# Fitting a Nanobody to a DUF3168 Domain

The nanobody in this study covers a surface of β-strands on a DUF3168 domain-containing protein from Pseudomonadota. Leucines lie among arginines and glutamates here, so nonpolar and charged groups are close neighbors. All structures and binding effects below are computed rather than measured.

Target sequence: MSAERSFHAALLAGLRAGLGAQVNAIVQGPSATAAAPYVELGELLAGDWSTKDAAGRELRSLVLIRDGSDVPDRAQALGDAAEAALSSLGPALGDWRLVSLVLIRRRLVRERPGWLVLLEHRARLLAG

Starting nanobody: QVQLVESGGGLVQAGGSLRLSCAASGIILDDYINAWYRQDPGKQRALVARIITELLKKYDDSVKGRFTISRDNAKNTVHLQMNSLKPEDTAVYYCNALDPLGETEYWGQGTQVTVSS

Folding the sequences together gives this model.
Amino acid sequence: MSAERSFHAALLAGLRAGLGAQVNAIVQGPSATAAAPYVELGELLAGDWSTKDAAGRELRSLVLIRDGSDVPDRAQALGDAAEAALSSLGPALGDWRLVSLVLIRRRLVRERPGWLVLLEHRARLLAG
Amino acid sequence: QVQLVESGGGLVQAGGSLRLSCAASGIILDDYINAWYRQDPGKQRALVARIITELLKKYDDSVKGRFTISRDNAKNTVHLQMNSLKPEDTAVYYCNALDPLGETEYWGQGTQVTVSS
Repeated sequence: MSAERSFHAALLAGLRAGLGAQVNAIVQGPSATAAAPYVELGELLAGDWSTKDAAGRELRSLVLIRDGSDVPDRAQALGDAAEAALSSLGPALGDWRLVSLVLIRRRLVRERPGWLVLLEHRARLLAG
Repeated sequence: QVQLVESGGGLVQAGGSLRLSCAASGIILDDYINAWYRQDPGKQRALVARIITELLKKYDDSVKGRFTISRDNAKNTVHLQMNSLKPEDTAVYYCNALDPLGETEYWGQGTQVTVSS
């Protein structure tokens, strides 16, 4: 299984375990039918991160939390829970080892209606 | 004082390409939602492309696959690469920066794009 698929599966499983009881859905890509609050996994950007001894991948991931409330408090609390869930990923991800997972950016965005919390992470994986 | 300055517009034949640039001063574009809008005479400005992050971009259906929005944080610029241009792409194009909380919005002066048959 590719690093991308392994990491995406781990991301989804971690978010389900950490937030599944708090949201109406955790979806891959945009959803016209999910009711807020929900979590959306964005696409991954992938790059080479190989060492001389091992295949490696660097991934940029996006987790989106959408809530329909007039105030951002629930979206922010879900953002906190999502960060916590992601901090527990790994280290073994199938044929890959998660070497690092770093929060690049967290941003609150006003949508009409509701709020978006976006979480952008950088993951580095090595085969083995 | 915030200023957005567009450049790169002009006259081009159908099928050609242009690269629009928007240089910002007084703000850091990476802290904003950046967009390009177009305006036809007598009409309201319409969204062409928006970048929230490099991983989250939106395009008008008429330009998908032909236009690419990008940001250069080192130069504090946002760009619109316009390929396979059509006469209906003719308009004034505006750079826009919107605060993520929706409270503050900045506009450039606009740059004319003209696509001849």

Numbering runs sequentially along each chain and follows no antibody scheme. At the start, binder Asp30 in CDR1 forms a salt bridge with target Arg105. In CDR2, Thr53, Leu55 and Leu56 rest on the leucine-rich patch, while Pro100 and Leu101 in CDR3 lie along target residues 107 to 110. Each variant is made from, and compared with, the best design so far, called the parent sequence.

## 1. P100R/G102A

The P100R/G102A variant's predicted hold on the target is far looser than that of the parent sequence. Binder Pro100 originally lies against target Arg107 and Val109 and shares a backbone hydrogen bond with Arg110. The variant cannot be placed reliably. Adding arginine among arginines may cause repulsion, although G102A could also contribute.

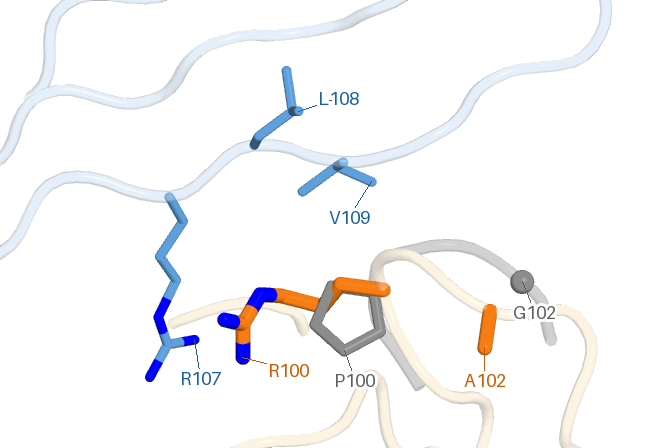
P100R/G102A beside target Arg107, Leu108 and Val109, with old side chains gray, new ones orange and target residues blue. Each close-up shows one of several predicted models, with close polar atoms joined by dashes; a bond that most other predictions lack is treated as absent in the text.

## 2. D31P/L55M

Once D31P/L55M is introduced, the nanobody is predicted to bind about as tightly as before, and the parent sequence stands. Like leucine, binder Met55 contacts target Leu45, Arg60, Ser61, Leu62 and Glu120, suggesting that either nonpolar chain fits. Binder position 31 only grazes target Arg107 in both designs.

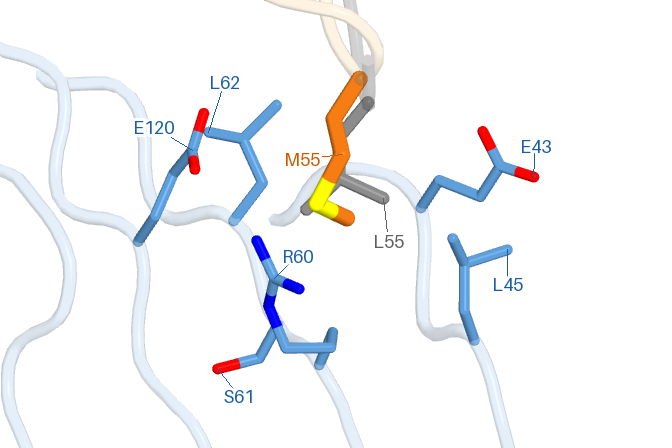
L55M among target Leu45, Arg60, Ser61, Leu62 and Glu120.

## 3. D30S/D31N

The D30S/D31N pair weakens predicted affinity. Binder Ser30 makes backbone hydrogen bonds with target Arg105 and Arg107, but the salt bridge disappears, and binder Thr53 leaves target Leu118. Removing two negative charges beside these arginines plausibly explains the loss.

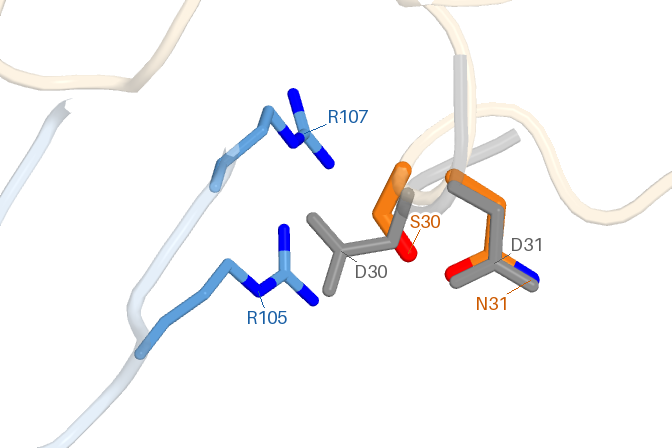
D30S/D31N beside target Arg105 and Arg107.

## 4. D30G/I52P

With D30G/I52P, computed affinity goes sharply down, and no dependable binding arrangement emerges. Glycine removes the binder carboxylate that pairs with target Arg105. Binder Ile52 hardly contacts the target, but proline there could distort CDR2. The two effects cannot be separated.

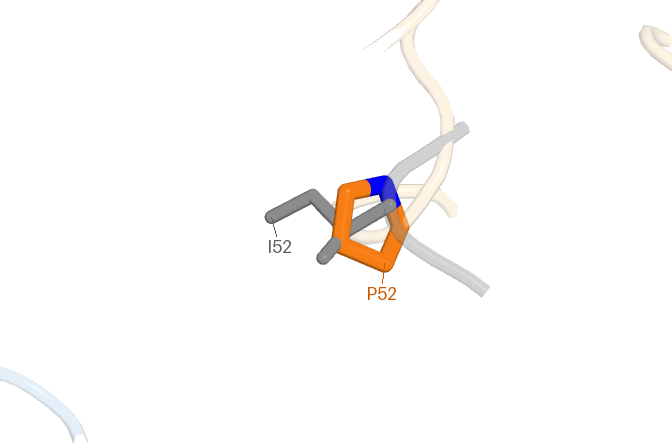
I52P, with the variant laid onto the earlier design's pose.

## 5. L56Y

Predicted affinity for L56Y is essentially unaltered, so the edit is not kept. Binder Leu56 touches only target Leu64, whereas tyrosine also reaches Leu62 and Leu118 and hydrogen-bonds to Arg66. A ring tipped with a hydroxyl seems suited to leucines bordered by arginine, yet the added contacts bring no clear gain here.

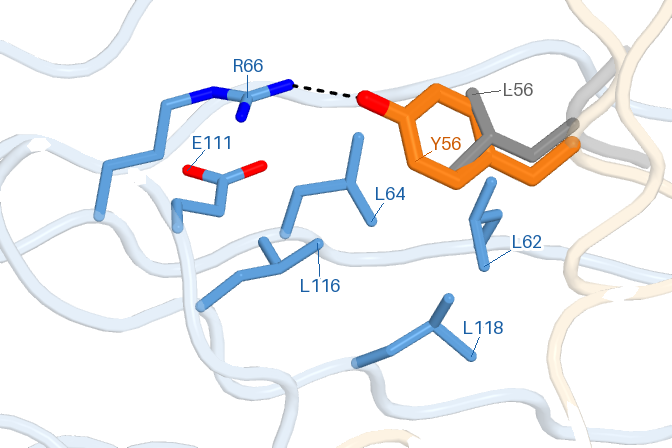
L56Y near target Leu62, Leu64, Arg66 and Leu118.

## 6. L55Y/P100E

By prediction, L55Y/P100E is a large loss for binding. The complex is too uncertain for new contacts to be read. Tyrosine may fit poorly between target Leu45 and Leu62, while glutamate gives up the proline ring that may steady CDR3 against target Val109 and Arg110.

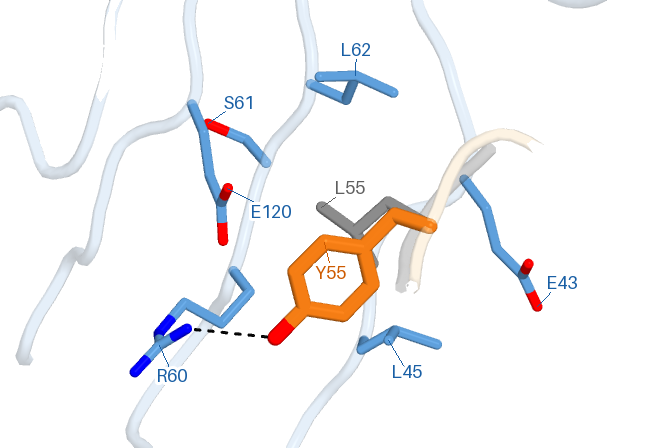
L55Y among target Leu45, Arg60, Leu62 and Glu120.

## 7. L56Y/L98K

Judged against the parent sequence, the L56Y/L98K variant's modelled hold is firmer, and both edits are carried forward. Binder Tyr56 again covers three target leucines and bonds to Arg66, while binder Asp30 gains a backbone hydrogen bond with target Arg105.

Since L56Y alone is neutral, L98K appears to matter, by itself or together with the tyrosine. Neither residue at binder position 98 touches the target steadily, so direct contacts do not explain its role.

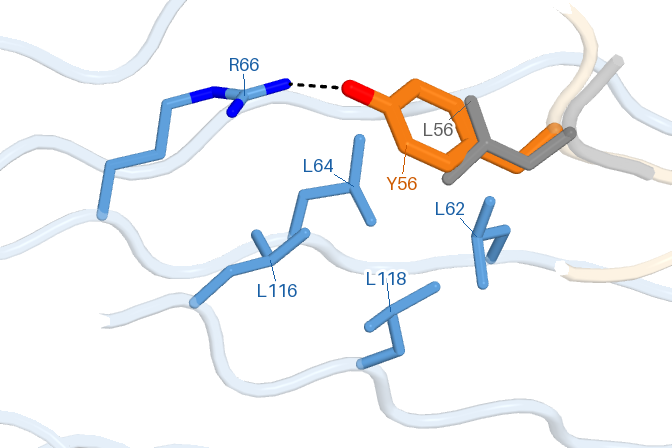
L56Y beside target Leu62, Leu64, Arg66, Leu116 and Leu118.

## 8. D30E

Once D30E is introduced, predicted binding is neither tighter nor weaker, and aspartate stays. Binder Glu30 preserves the salt bridge to target Arg105 and the backbone hydrogen bond with Arg107. Charge seems to matter more here than side-chain length.

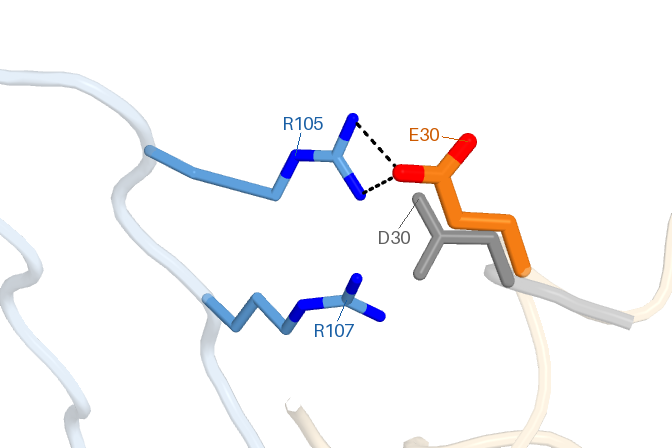
D30E beside target Arg105 and Arg107.

## 9. D31S/I33F

The D31S/I33F pair greatly weakens predicted affinity and leaves no well-defined complex. In the parent sequence, binder Asp31 only brushes target Arg105 and Arg107, as Ile33 does target Val109. Such light contacts do not explain the loss, though reduced charge or added bulk might.

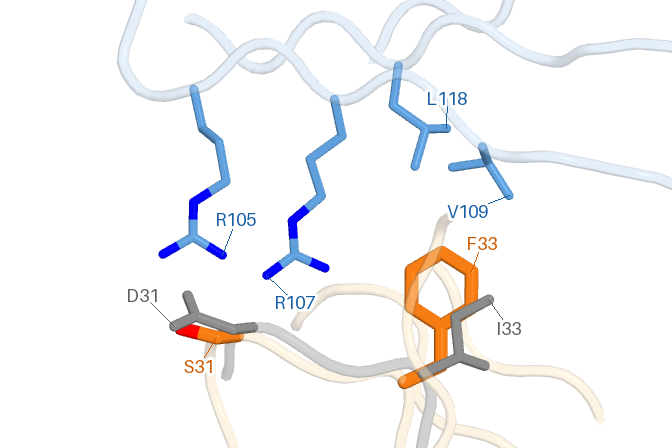
D31S/I33F near target Arg105, Arg107, Val109 and Leu118.

## 10. Y56M

With Y56M, computed affinity falls steeply. Binder Met56 retains contact with target Leu64 but loses Leu62, Leu118 and the hydrogen bond to Arg66. This single edit shows that tyrosine is favored in the current background. Lost contacts may not be the whole reason, because leucine has similarly limited reach yet matches tyrosine in variant 5.

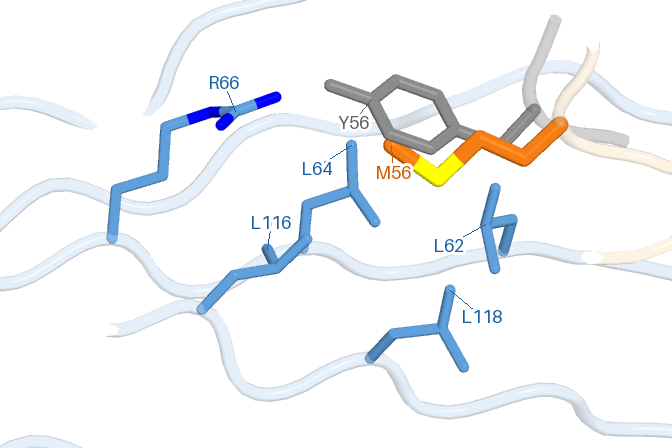
Y56M near target Leu62, Leu64, Arg66 and Leu118.

## 11. L55F/G102N

Predicted affinity for L55F/G102N is improved, and this variant becomes the parent sequence. Binder Phe55 keeps target Arg60 and Glu120 but gives up Leu45, Ser61 and Leu62. Nearby, binder Thr53 settles against target Leu118 and Glu120, hydrogen-bonding to the latter. Binder Asn102 makes no persistent contact, where glycine skimmed target Arg110. This comparison alone cannot assign credit to either edit.

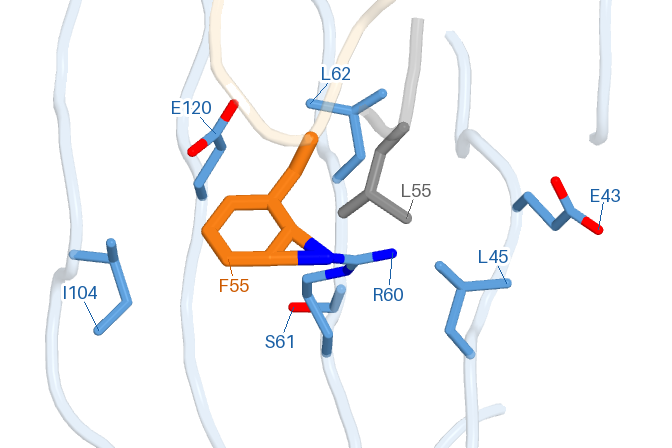
L55F among target Leu45, Arg60, Leu62 and Glu120.

## 12. F55L

The reversion F55L is a predicted gain for binding and is carried forward. Binder Leu55 recovers target Leu45, Ser61 and Leu62, suggesting that its branched chain fits better than a flat ring. New salt bridges also join binder Asp30 to target Arg107 and binder Asp31 to target Arg105.

The new parent sequence differs from variant 7 only by G102N, which isolates that edit as beneficial, perhaps through the shape of CDR3. A successful pair can thus conceal an unfavorable edit.

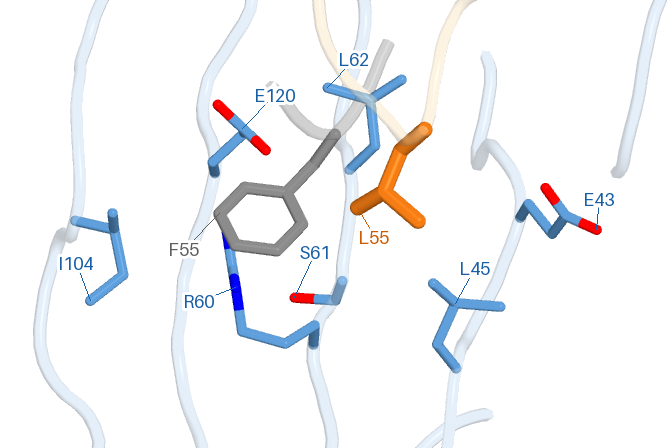
F55L among target Leu45, Arg60, Ser61, Leu62 and Glu120.

## 13. Y56L/P100D

The Y56L/P100D variant's expected hold is looser than that of the parent sequence. Binder Leu56 touches target Leu64 and Leu118 but misses Leu62 and Arg66. Binder Asp100 still meets target Val109 and bonds to the Arg110 backbone, though the backbone-to-backbone pairing is gone. Both newly gained CDR1 salt bridges also disappear, so the loss may have several sources.

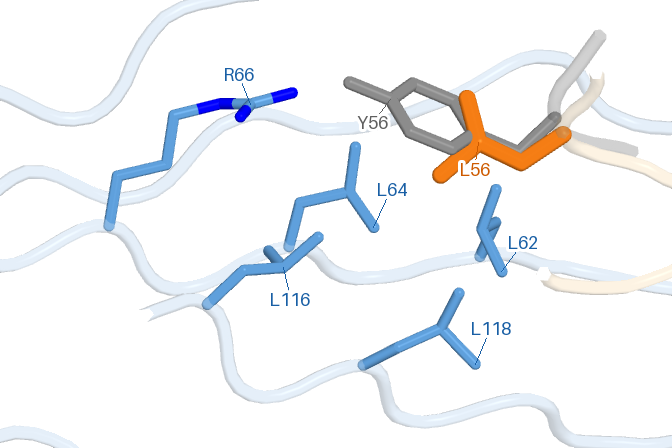
Y56L near target Leu62, Leu64, Arg66 and Leu118.

## 14. L55E/Y56F

Once L55E/Y56F is introduced, the nanobody is predicted to be a far weaker binder, with no trustworthy placement. Binder Glu55 would bring a charge against target Leu45 and Leu62, and binder Phe56 lacks the hydroxyl for bonding to target Arg66. Either change could be costly.

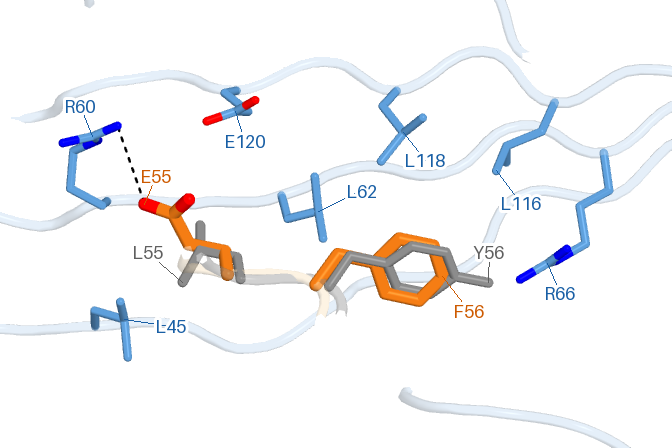
L55E/Y56F near target Leu45, Arg60, Leu62, Arg66 and Leu118.

## 15. L55F/E103D

The L55F/E103D pair weakens modelled affinity. Binder Phe55 again loses target Ser61 and Leu62. Binder Asp103 keeps the salt bridge to target Arg112 but lacks the longer glutamate's packing against Arg110 and Arg112. The two newer CDR1 salt bridges are lost as well. Variant 12 casts suspicion on phenylalanine, but E103D may share the cost.

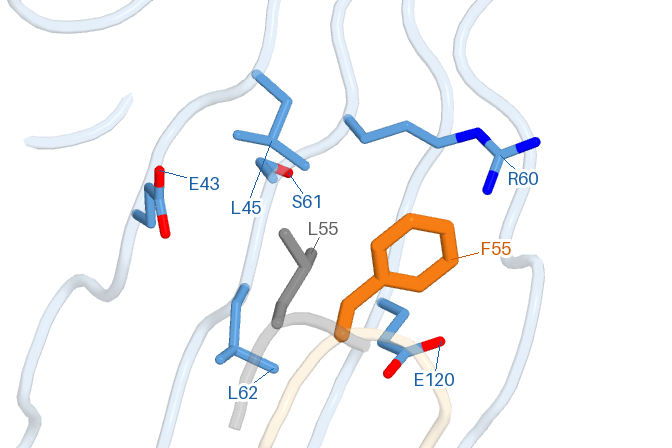
L55F beside target Glu43, Leu45, Arg60, Ser61, Leu62 and Glu120.

## 16. L55Y/L101Q

With L55Y/L101Q, predicted affinity goes down, and the parent sequence stands. Binder Tyr55 gains a hydrogen bond to target Arg60 but, like phenylalanine, misses Ser61 and Leu62. The same two CDR1 salt bridges disappear. Binder Gln101 lies against target Leu108 as leucine does, so the contacts point toward position 55 without isolating it.

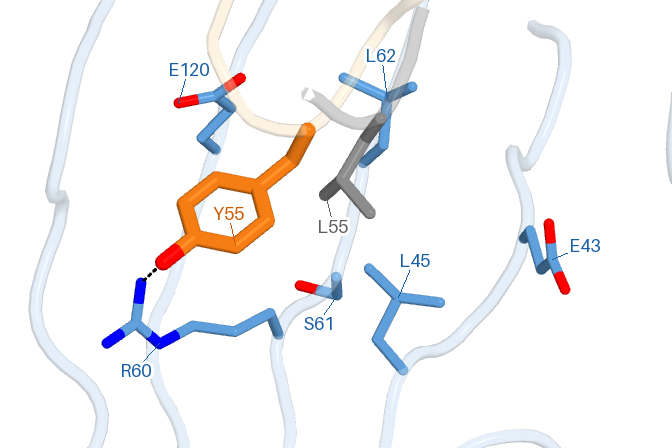
L55Y beside target Leu45, Arg60, Ser61, Leu62 and Glu120.

## The resulting design

The best design is variant 12, which carries L56Y/L98K/G102N and is predicted to bind far better than the starting nanobody, with a confidently modelled interface.

Final sequence: QVQLVESGGGLVQAGGSLRLSCAASGIILDDYINAWYRQDPGKQRALVARIITELYKKYDDSVKGRFTISRDNAKNTVHLQMNSLKPEDTAVYYCNAKDPLNETEYWGQGTQVTVSS

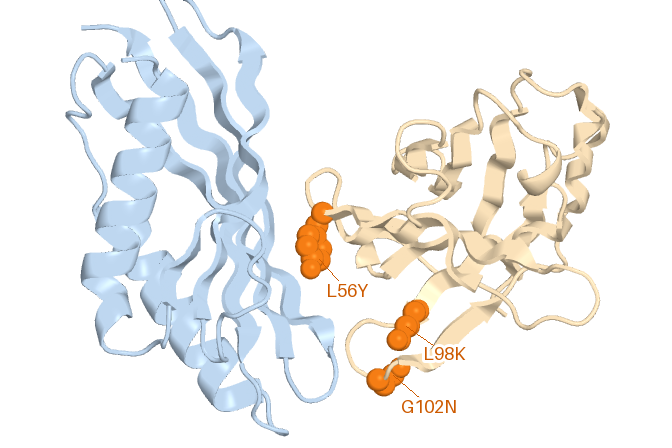
The whole final complex, with the target pale blue, the binder pale orange and side chains that differ from the start as orange spheres.

## What this target wants

On the target's leucine patch, the predictions favor a nonpolar, nonaromatic side chain at binder position 55. Leucine serves, and methionine appears tolerated. With Lys98 present, they favor tyrosine at position 56, spanning target Leu62, Leu64 and Leu118 and bonding to Arg66.

Along the arginine-rich stretch, the favored design has acidic binder residues: Asp30 and Asp31 near target Arg105 and Arg107, and Glu103 at target Arg112. Binder Pro100 and Leu101 cover target Val109 and Leu108, with a backbone hydrogen bond to Arg110. Binder Lys98 and Asn102 appear to help indirectly.

The predictions argue against aromatic rings at binder position 55 and methionine at 56. Neutralizing Asp30, replacing Pro100 or putting a charge at 55 also looks unfavorable, although that evidence comes only from paired edits.